The target is acyl carrier protein from Eubacteriales: MSMEKQFKELVSQYCQVSPDNLKGDSRFREDLDFSSLDFMSFLGELEDEFDIELQQERIVNIRTIDEALSMIQDLQEAS

The starting binder is a 119-residue nanobody (VHH): EVQLVESGGGVVQPGGSLRLSCAASGSSYIPVEMYWYRQAAGIERELIATIDIFGDINYVDSVKGRFTISRDNSENTMYLQMNSLRAEDTGLYYCAAQTLYRGIESLYWGQGTLVTVSS

Backbone model:
């Protein structure tokens, strides 16, 4: 399973949008209706699933699917 | 470990203004959600303002229009601008921060800064 598909499957566990309908410009808060609590839980699972360590400075700048994907790619390439 | 240090409290007359600061202790660490609470003598600590992980801001009705929360991520500092202060705003003001590390949530508290509104 591609990293992008794996990521979208995880996102779909927290919202009412299937992985195939998640667009790169979909916003976690405004379009996908994530609560702050859901988003924090999602980030925790993201760390475990992709074996990355999230930086809090990056987290506060993430609003969309593409931004989160770029963050994961950056963190995996740096490791 | 995170330490939060409030500052900016003091004595002010009704109608006056104060700006509170909440600085994370010497770190580039940026808390993901932050809060302002206040506690008057003999009363339970009250949540008055939040800024969440998305930057969304909420206030309780008693401070709406008078208090403004903001956050400077580059300085790891949160602010509370308090205008049109009233005697009922007197109390000890605390900041708090929610952090997340590997799925573990932790809540940190400052020591508080005293605000006294008195004529």
């Amino acid at each position: 399973m591609s990293m992008e598909k794996q990521f979208k499957e995880l996102v779909s566990q927290y919202c009412q949008v299937s992985p195939d309908n998640l667009k790169g410009d979909s916003r976690f808060r405004e379009d996908l209706d994530f609560s702050s609590l859901d988003f924090m839980s999602f980030l925790g699972e993201l760390e475990d699933e992709f074996d990355i360590e999230l930086q809090q400075e990056r987290i506060v700048n993430i609003r969309t699917i593409d931004e989160a994907l770029s963050m994961i790619q950056d963190l995996q390439e740096a490791s | 470990e995170v330490q939060l240090v409030e500052s900016g409290g003091g004595v002010v007359q009704p109608g006056g203004s104060l700006r509170l600061s909440c600085a994370a202790s010497g770190s580039s660490y940026i808390p993901v959600e932050m809060y302002w609470y206040r506690q008057a003598a003999g009363i339970e600590r009250e949540l008055i303002a939040t800024i969440d992980i998305f930057g969304d801001i909420n206030y309780v009705d008693s401070v709406k229009g008078r208090f403004t929360i903001s956050r400077d991520n580059s300085e790891n500092t949160m602010y509370l601008q308090m205008n049109s202060l009233r005697a009922e705003d007197t109390g000890l003001y605390y900041c708090a921060a929610q952090t997340l590390y590997r799925g573990i949530e932790s809540l940190y508290w400052g020591q508080g800064t005293l605000v006294t509104v008195s004529s």

Numbering runs sequentially along each chain, with no antibody scheme. The structures and binding effects are all computed rather than measured, so they may be mistaken.

The site is largely helical, with the target's hydrophobic Phe39, Met40 and Ile59 lying among its polar Arg29, Ser36, Glu47 and Glu53. In the binder's CDR2, Ile53 and Phe54 sit against target Phe39, Asp52 hydrogen-bonds to target Ser36, and Asp56 pairs with target Arg29. Val32 of CDR1 and Gln98 and Leu100 of CDR3 gather around target Met40.

## Mutant 1: D52H, D56Q, T99N

The sequence containing D52H, D56Q and T99N is predicted to bind more loosely than the starting design. It gives up the aspartates that engage target Ser36 and Arg29, while binder Thr99 has no stable contact to lose. The aspartates are the likelier cause, but the mutant cannot be placed reliably on the target.

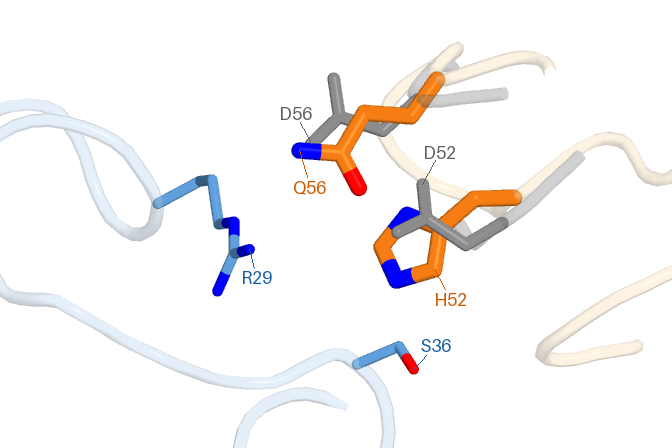
D52H and D56Q beside target Arg29 and Ser36, with old side chains gray, new ones orange and target residues blue. Here and below, any dashes link polar atoms that lie close in one sampled model; only those that persist from model to model count as bonds in the text.

## Mutant 2: D52Y, D56T

Grafting D52Y and D56T onto the starting design loosens its predicted grip. Again no trustworthy binding mode emerges. Two different replacements of the pair facing target Ser36 and Arg29 have now fared badly, suggesting that at least one carboxylate matters.

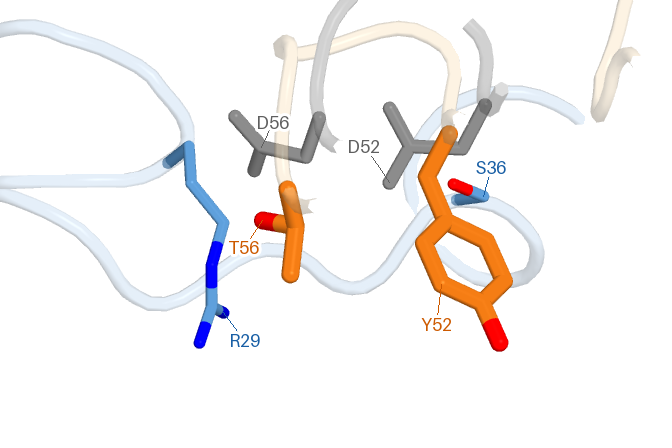
D52Y and D56T with target Arg29 and Ser36.

## Mutant 3: Y29H, E33V

For Y29H with E33V, the computed verdict is neutral. Binder Tyr29 and Glu33 only graze target Gln56 and Ser36, so there is probably little to lose. Neither replacement holds a contact, although binder Asn76 gains a hydrogen bond to target Gln56. The starting design stays the current lead.

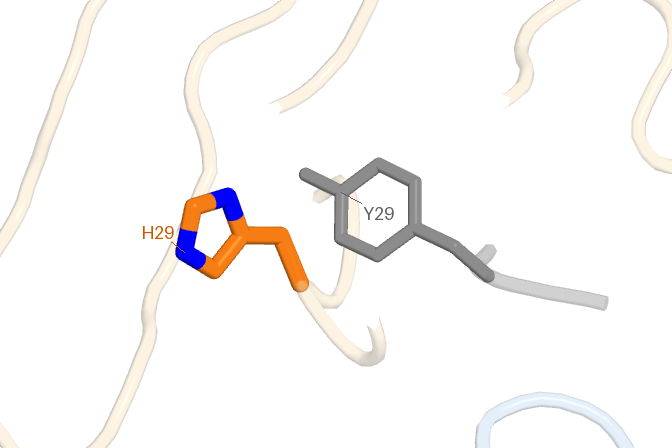
Y29H, with the old binder laid onto the new pose and no target residue near enough to draw.

## Mutant 4: P31L

P31L yields a tighter binder in the prediction and becomes the current lead. Where the proline only brushes target Gln56, Leu31 rests against it and adds a backbone hydrogen bond. Proline has no amide hydrogen and restricts the main chain, so the gain may come from the freed backbone as well as the larger side chain.

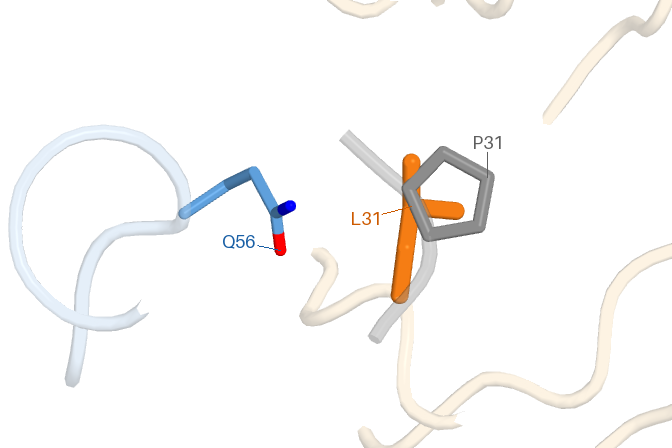
P31L next to target Gln56.

## Mutant 5: F54L

Carrying F54L, the binder is predicted to bind less well than the current lead. Phe54 lies against target Arg29, Phe34, Ser36 and Phe39, and leucine keeps all of these but Ser36. A broad, flat ring seems to fill this spot better than a smaller, branched side chain.

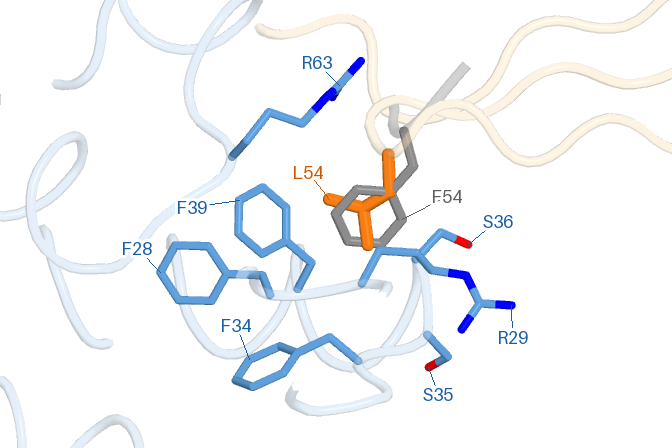
F54L among target Arg29, Phe34, Ser36, Phe39 and their neighbors.

## Mutant 6: R102A

The R102A mutant is expected to bind about as well as the current lead, and is not kept. In the lead, Arg102 forms a salt bridge with target Glu53, whereas alanine just skims target Glu47. The bridge appears dispensable, perhaps because pairing the charges hardly repays the cost of pulling them from water.

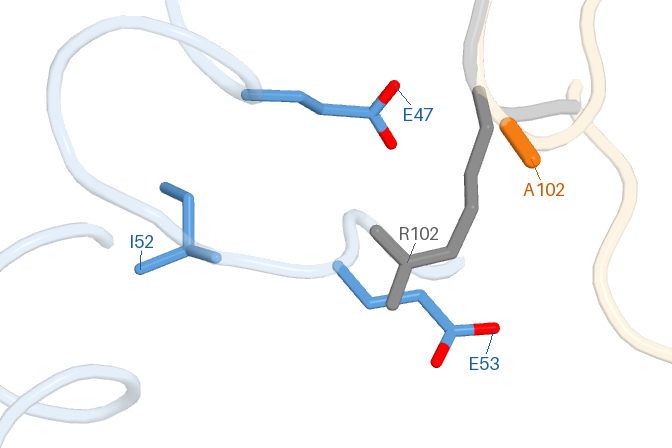
R102A with target Glu47, Ile52 and Glu53.

## Mutant 7: D52A

The sequence containing D52A binds more loosely in the model. Asp52 sits against target Ser36, which alanine scarcely reaches. The bridge from binder Arg102 to target Glu53 also goes, but R102A is tolerated, so the loss at position 52 is the more plausible cause.

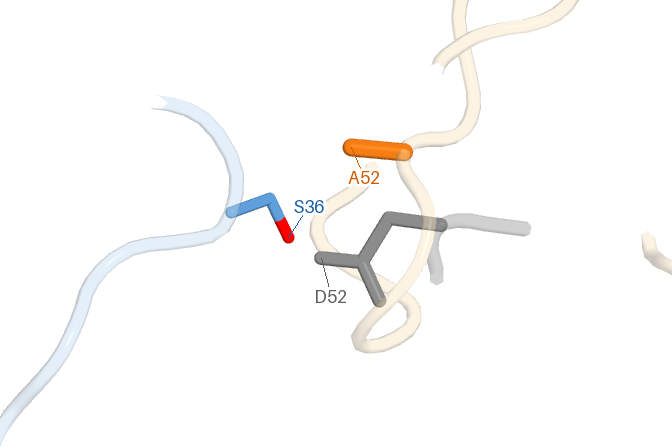
D52A beside target Ser36.

## Mutant 8: V32I

Adding V32I greatly improves the predicted grip, and this mutant becomes the current lead. Valine contacts target Met40, while isoleucine spans both Met40 and Ser36. Binder Glu33, Gln98 and Leu100 also settle against target Ser36, Met40 and Gly44, respectively. One extra methylene probably fills a gap and helps the surrounding loops seat, while keeping valine's beta-branched shape.

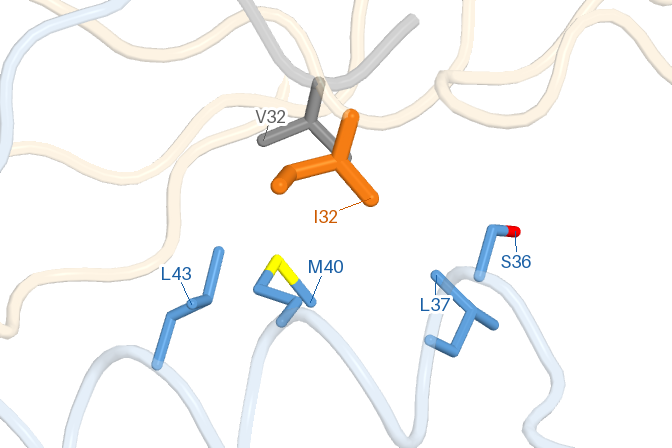
V32I with target Ser36, Leu37, Met40 and Leu43.

## Mutant 9: Q98H, G103S, E105Q

For Q98H, G103S and E105Q together, the predicted verdict is unfavorable. Gly103 hardly meets target Glu47, whereas Ser103 hydrogen-bonds with target Gly44, Glu47 and Asp48, and binder position 105 stays on target Met40. However, His98 loses the glutamine's contact with that methionine, and binder Glu33 no longer presses on target Ser36. The lost packing may outweigh the new hydrogen bonds, though no substitution is isolated.

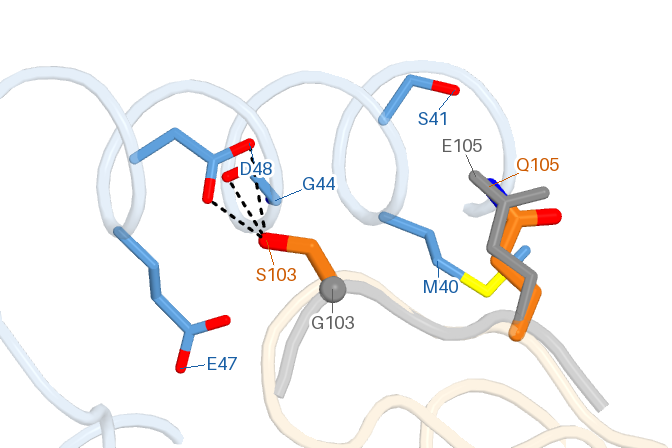
G103S and E105Q with target Met40, Ser41, Gly44, Glu47 and Asp48.

## Mutant 10: D52N, F54Y

D52N with F54Y yields a far looser binder by prediction. Both look conservative, but one removes a charge beside target Ser36 and the other adds a hydroxyl to the ring lodged against target Phe34 and Phe39. The modelled complex is too uncertain to show what either new residue does.

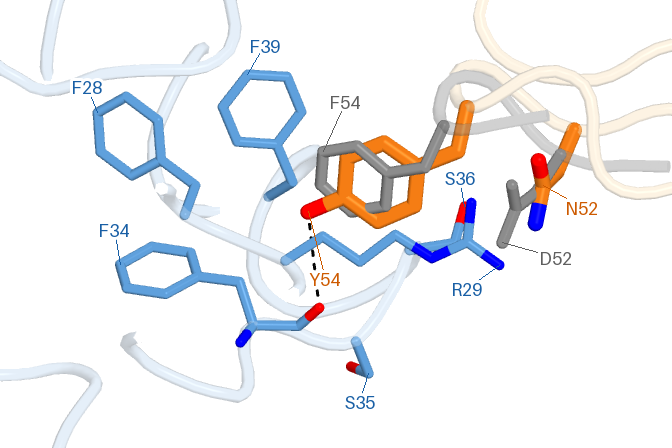
F54Y and D52N near target Arg29, Phe34, Ser36 and Phe39.

## Mutant 11: F54Y

Carrying F54Y alone, the binder is severely impaired in predicted binding. The ring keeps target Phe39 but leaves target Arg29, Phe34 and Ser36 for Val60, Ile62 and Arg63, hydrogen-bonding to the target backbone at Ile59 and Ile62. Binder Asp52 switches from target Ser36 to Arg29, and binder Ile53 from target Phe39 to Val60. The original niche probably cannot accommodate the hydroxyl, which could be enough to explain the previous mutant too.

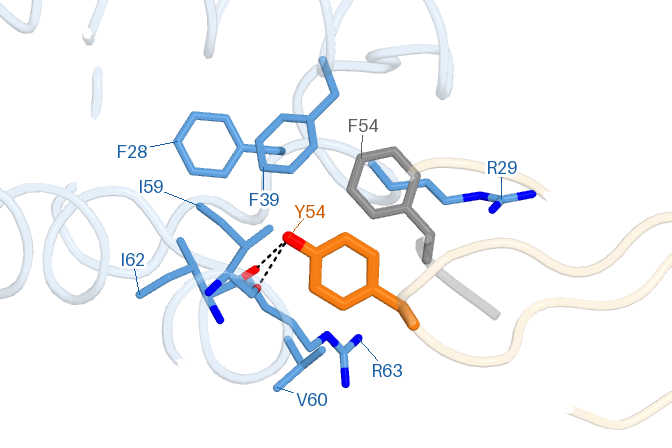
F54Y with target Arg29, Phe39, Ile59, Val60, Ile62 and Arg63.

## Mutant 12: I30L, I53V, E105Y

The mutant with I30L, I53V and E105Y is modelled as a far worse binder than the current lead. Leu30 adds target Gln56, Val53 trades target Ile59 for Ser36 and Met40, and Tyr105 hydrogen-bonds to the backbone of target Met40 and Ser41. Meanwhile, binder Ile32 and Glu33 lose their packing with target Ser36, as does binder Leu100 with target Met40. That disturbance may be the cost, but it cannot be assigned to one substitution.

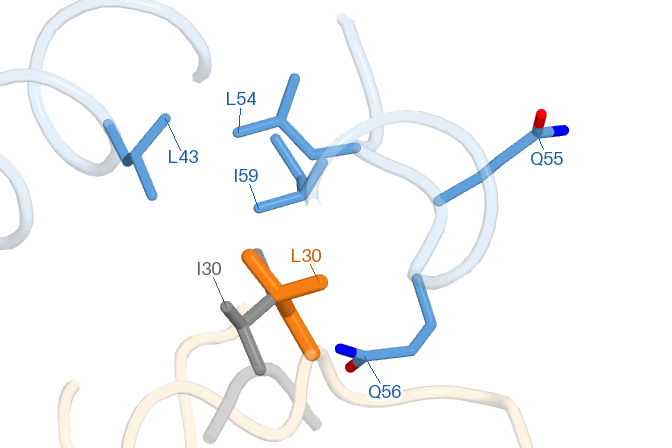
I30L among target Leu43, Leu54, Gln55, Gln56 and Ile59.

## Mutant 13: E105P

The sequence containing E105P binds with essentially unchanged predicted tightness, so the current lead stands. Proline leans on target Met40 as the glutamate does, while binder Leu100 slips off target Gly44. The negative charge at binder position 105 seems unnecessary.

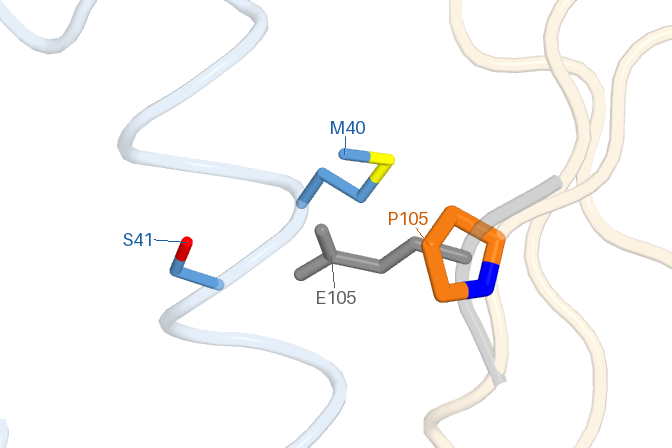
E105P beside target Met40 and Ser41.

## Mutant 14: D56Y

Putting D56Y into the current lead loosens its computed grip. Tyrosine lies against target Arg29 and Glu30 and hydrogen-bonds to the latter, but the salt bridge to Arg29 is gone. Binder Phe54 also loses target Phe34, and binder Leu100 loses target Gly44. This charge pair seems worth keeping, possibly because it also helps position CDR2.

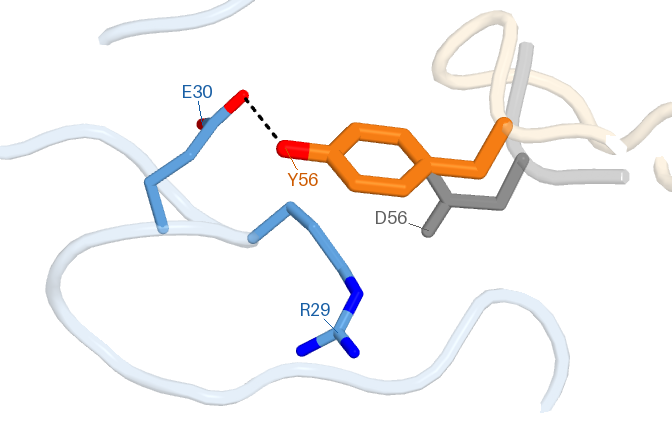
D56Y with target Arg29 and Glu30.

## Mutant 15: I30F, E33Y, I53N

For I30F, E33Y and I53N, the predicted verdict is neutral, and none is carried forward. The binder shifts, with Phe30 leaving target Gln55 and reaching Met40 and Leu43. Tyr33 loses the glutamate's hydrogen bond to target Ser36, and Asn53 exchanges target Phe39 and Ile59 for Met40 and a backbone hydrogen bond to Ser36. Binder Ile32 and Gln98 come off target Met40. Gains and losses apparently cancel in this altered arrangement.

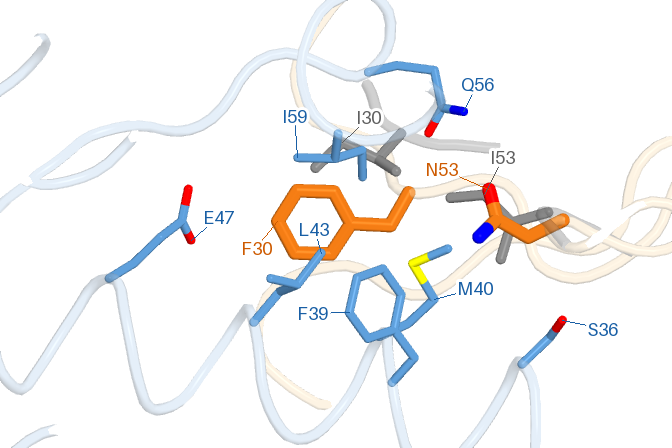
I30F and I53N with target residues including Ser36, Phe39, Met40, Leu43 and Ile59.

## Mutant 16: F54Y, T99W

F54Y with T99W yields a much looser predicted binder, with no dependable placement on the target. Binder Thr99 only grazes target Met40, whereas Phe54 is closely surrounded. Since F54Y alone causes a large drop, this says little about the tryptophan.

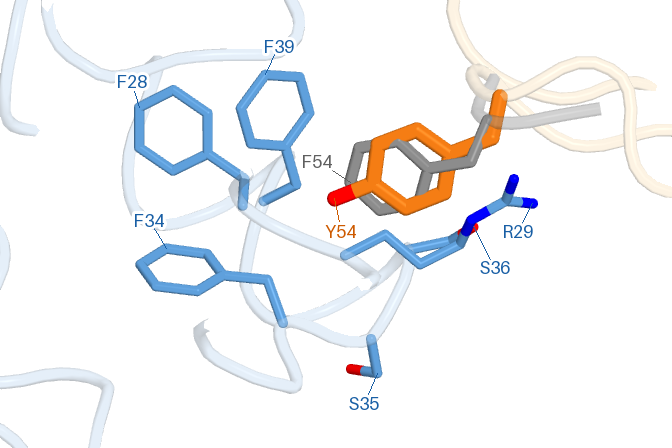
F54Y near target Arg29, Phe34, Ser36 and Phe39.

## Mutant 17: S28G, E105P

Carrying S28G and E105P, the binder improves in predicted binding and becomes the current lead. Neither serine nor glycine at position 28 holds a contact, and Pro105 stays on target Met40. Binder Ile30 gains target Gln56, while binder Leu100 loses target Gly44. E105P alone is neutral, which points to S28G or the combination. Glycine may let CDR1 relax, but the contacts offer no clear explanation.

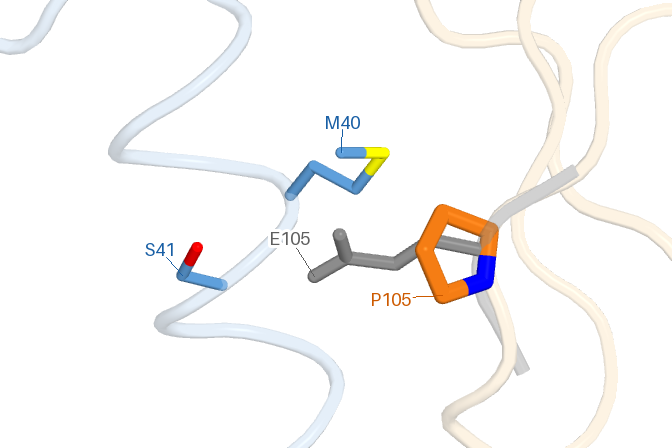
E105P with target Met40 and Ser41.

## Mutant 18: Y29H, Q98L, G103S

The mutant with Y29H, Q98L and G103S is predicted to be a better binder and takes over as the current lead. His29, like the tyrosine, only brushes target Gln56, and Leu98 keeps the contact with target Met40 using a nonpolar side chain. Ser103 retains glycine's backbone hydrogen bond to target Glu47 and adds bonds to the target's Gly44 backbone, Glu47 and Asp48. Binder Ile30 lets go of target Gln55 and Gln56.

Mutant 9 has a similar serine network yet fares worse. Keeping position 98 on the methionine may make the difference, although other residues differ too.

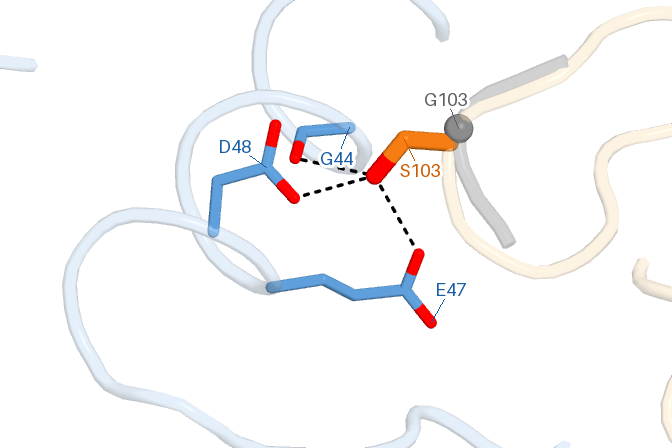
G103S with target Gly44, Glu47 and Asp48.

## Mutant 19: G28F, I30F

The sequence containing G28F and I30F is predicted to bind far more loosely. Phe28 finds no lasting partner, while Phe30 again reaches target Met40 and Leu43 and the binder shifts. Target Ser36 loses its hydrogen bond from binder Glu33 and its packing with binder Asp52 and Phe54, though Asp52 gains a hydrogen bond to it. I30F also appears in a neutral mutant, so the damage may depend on its context or on losing the glycine.

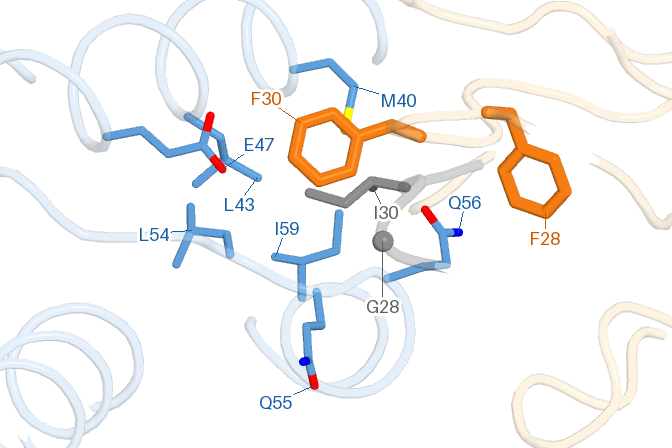
I30F and G28F with target residues including Met40, Leu43, Leu54 and Ile59.

## The final design

The best design is mutant 18, which carries S28G, Y29H, P31L, V32I, Q98L, G103S and E105P. It is predicted to bind far better than the start, with a confidently modelled interface.

Its sequence is: EVQLVESGGGVVQPGGSLRLSCAASGSGHILIEMYWYRQAAGIERELIATIDIFGDINYVDSVKGRFTISRDNSENTMYLQMNSLRAEDTGLYYCAALTLYRSIPSLYWGQGTLVTVSS

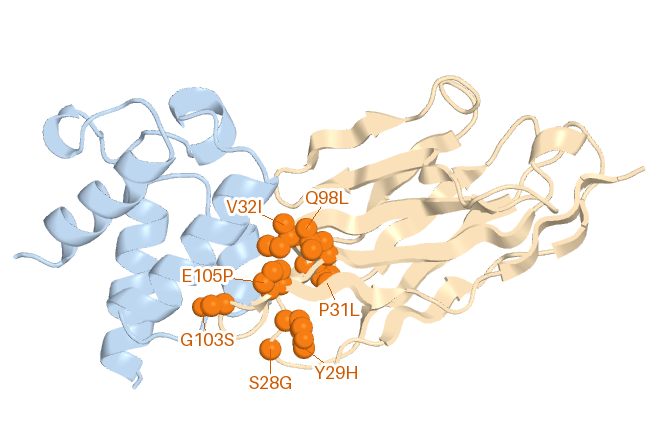
The final complex, with the target pale blue, the binder pale orange and side chains that differ from the start as orange spheres.

The predictions favor leaving CDR2 intact, with Phe54 against target Arg29, Phe34 and Phe39, Asp52 beside target Ser36, and Asp56 paired with target Arg29. Around target Met40 they favor moderately sized nonpolar side chains. The clearest case is binder Ile32, with Leu98, Leu100 and Pro105 completing the patch. At the edges they favor Leu31 on target Gln56 and, on the evidence of combinations only, glycine at binder position 28 and a small hydrogen-bonding serine at 103, facing target Gly44, Glu47 and Asp48. Binder positions 29 and 102 look tolerant.

The predictions argue against tyrosine or leucine at binder position 54, replacing the aspartates at 52 or 56, and placing phenylalanines at both 28 and 30. They also disfavor new hydrogen bonds that come at the expense of packing around target Ser36, Phe39 and Met40.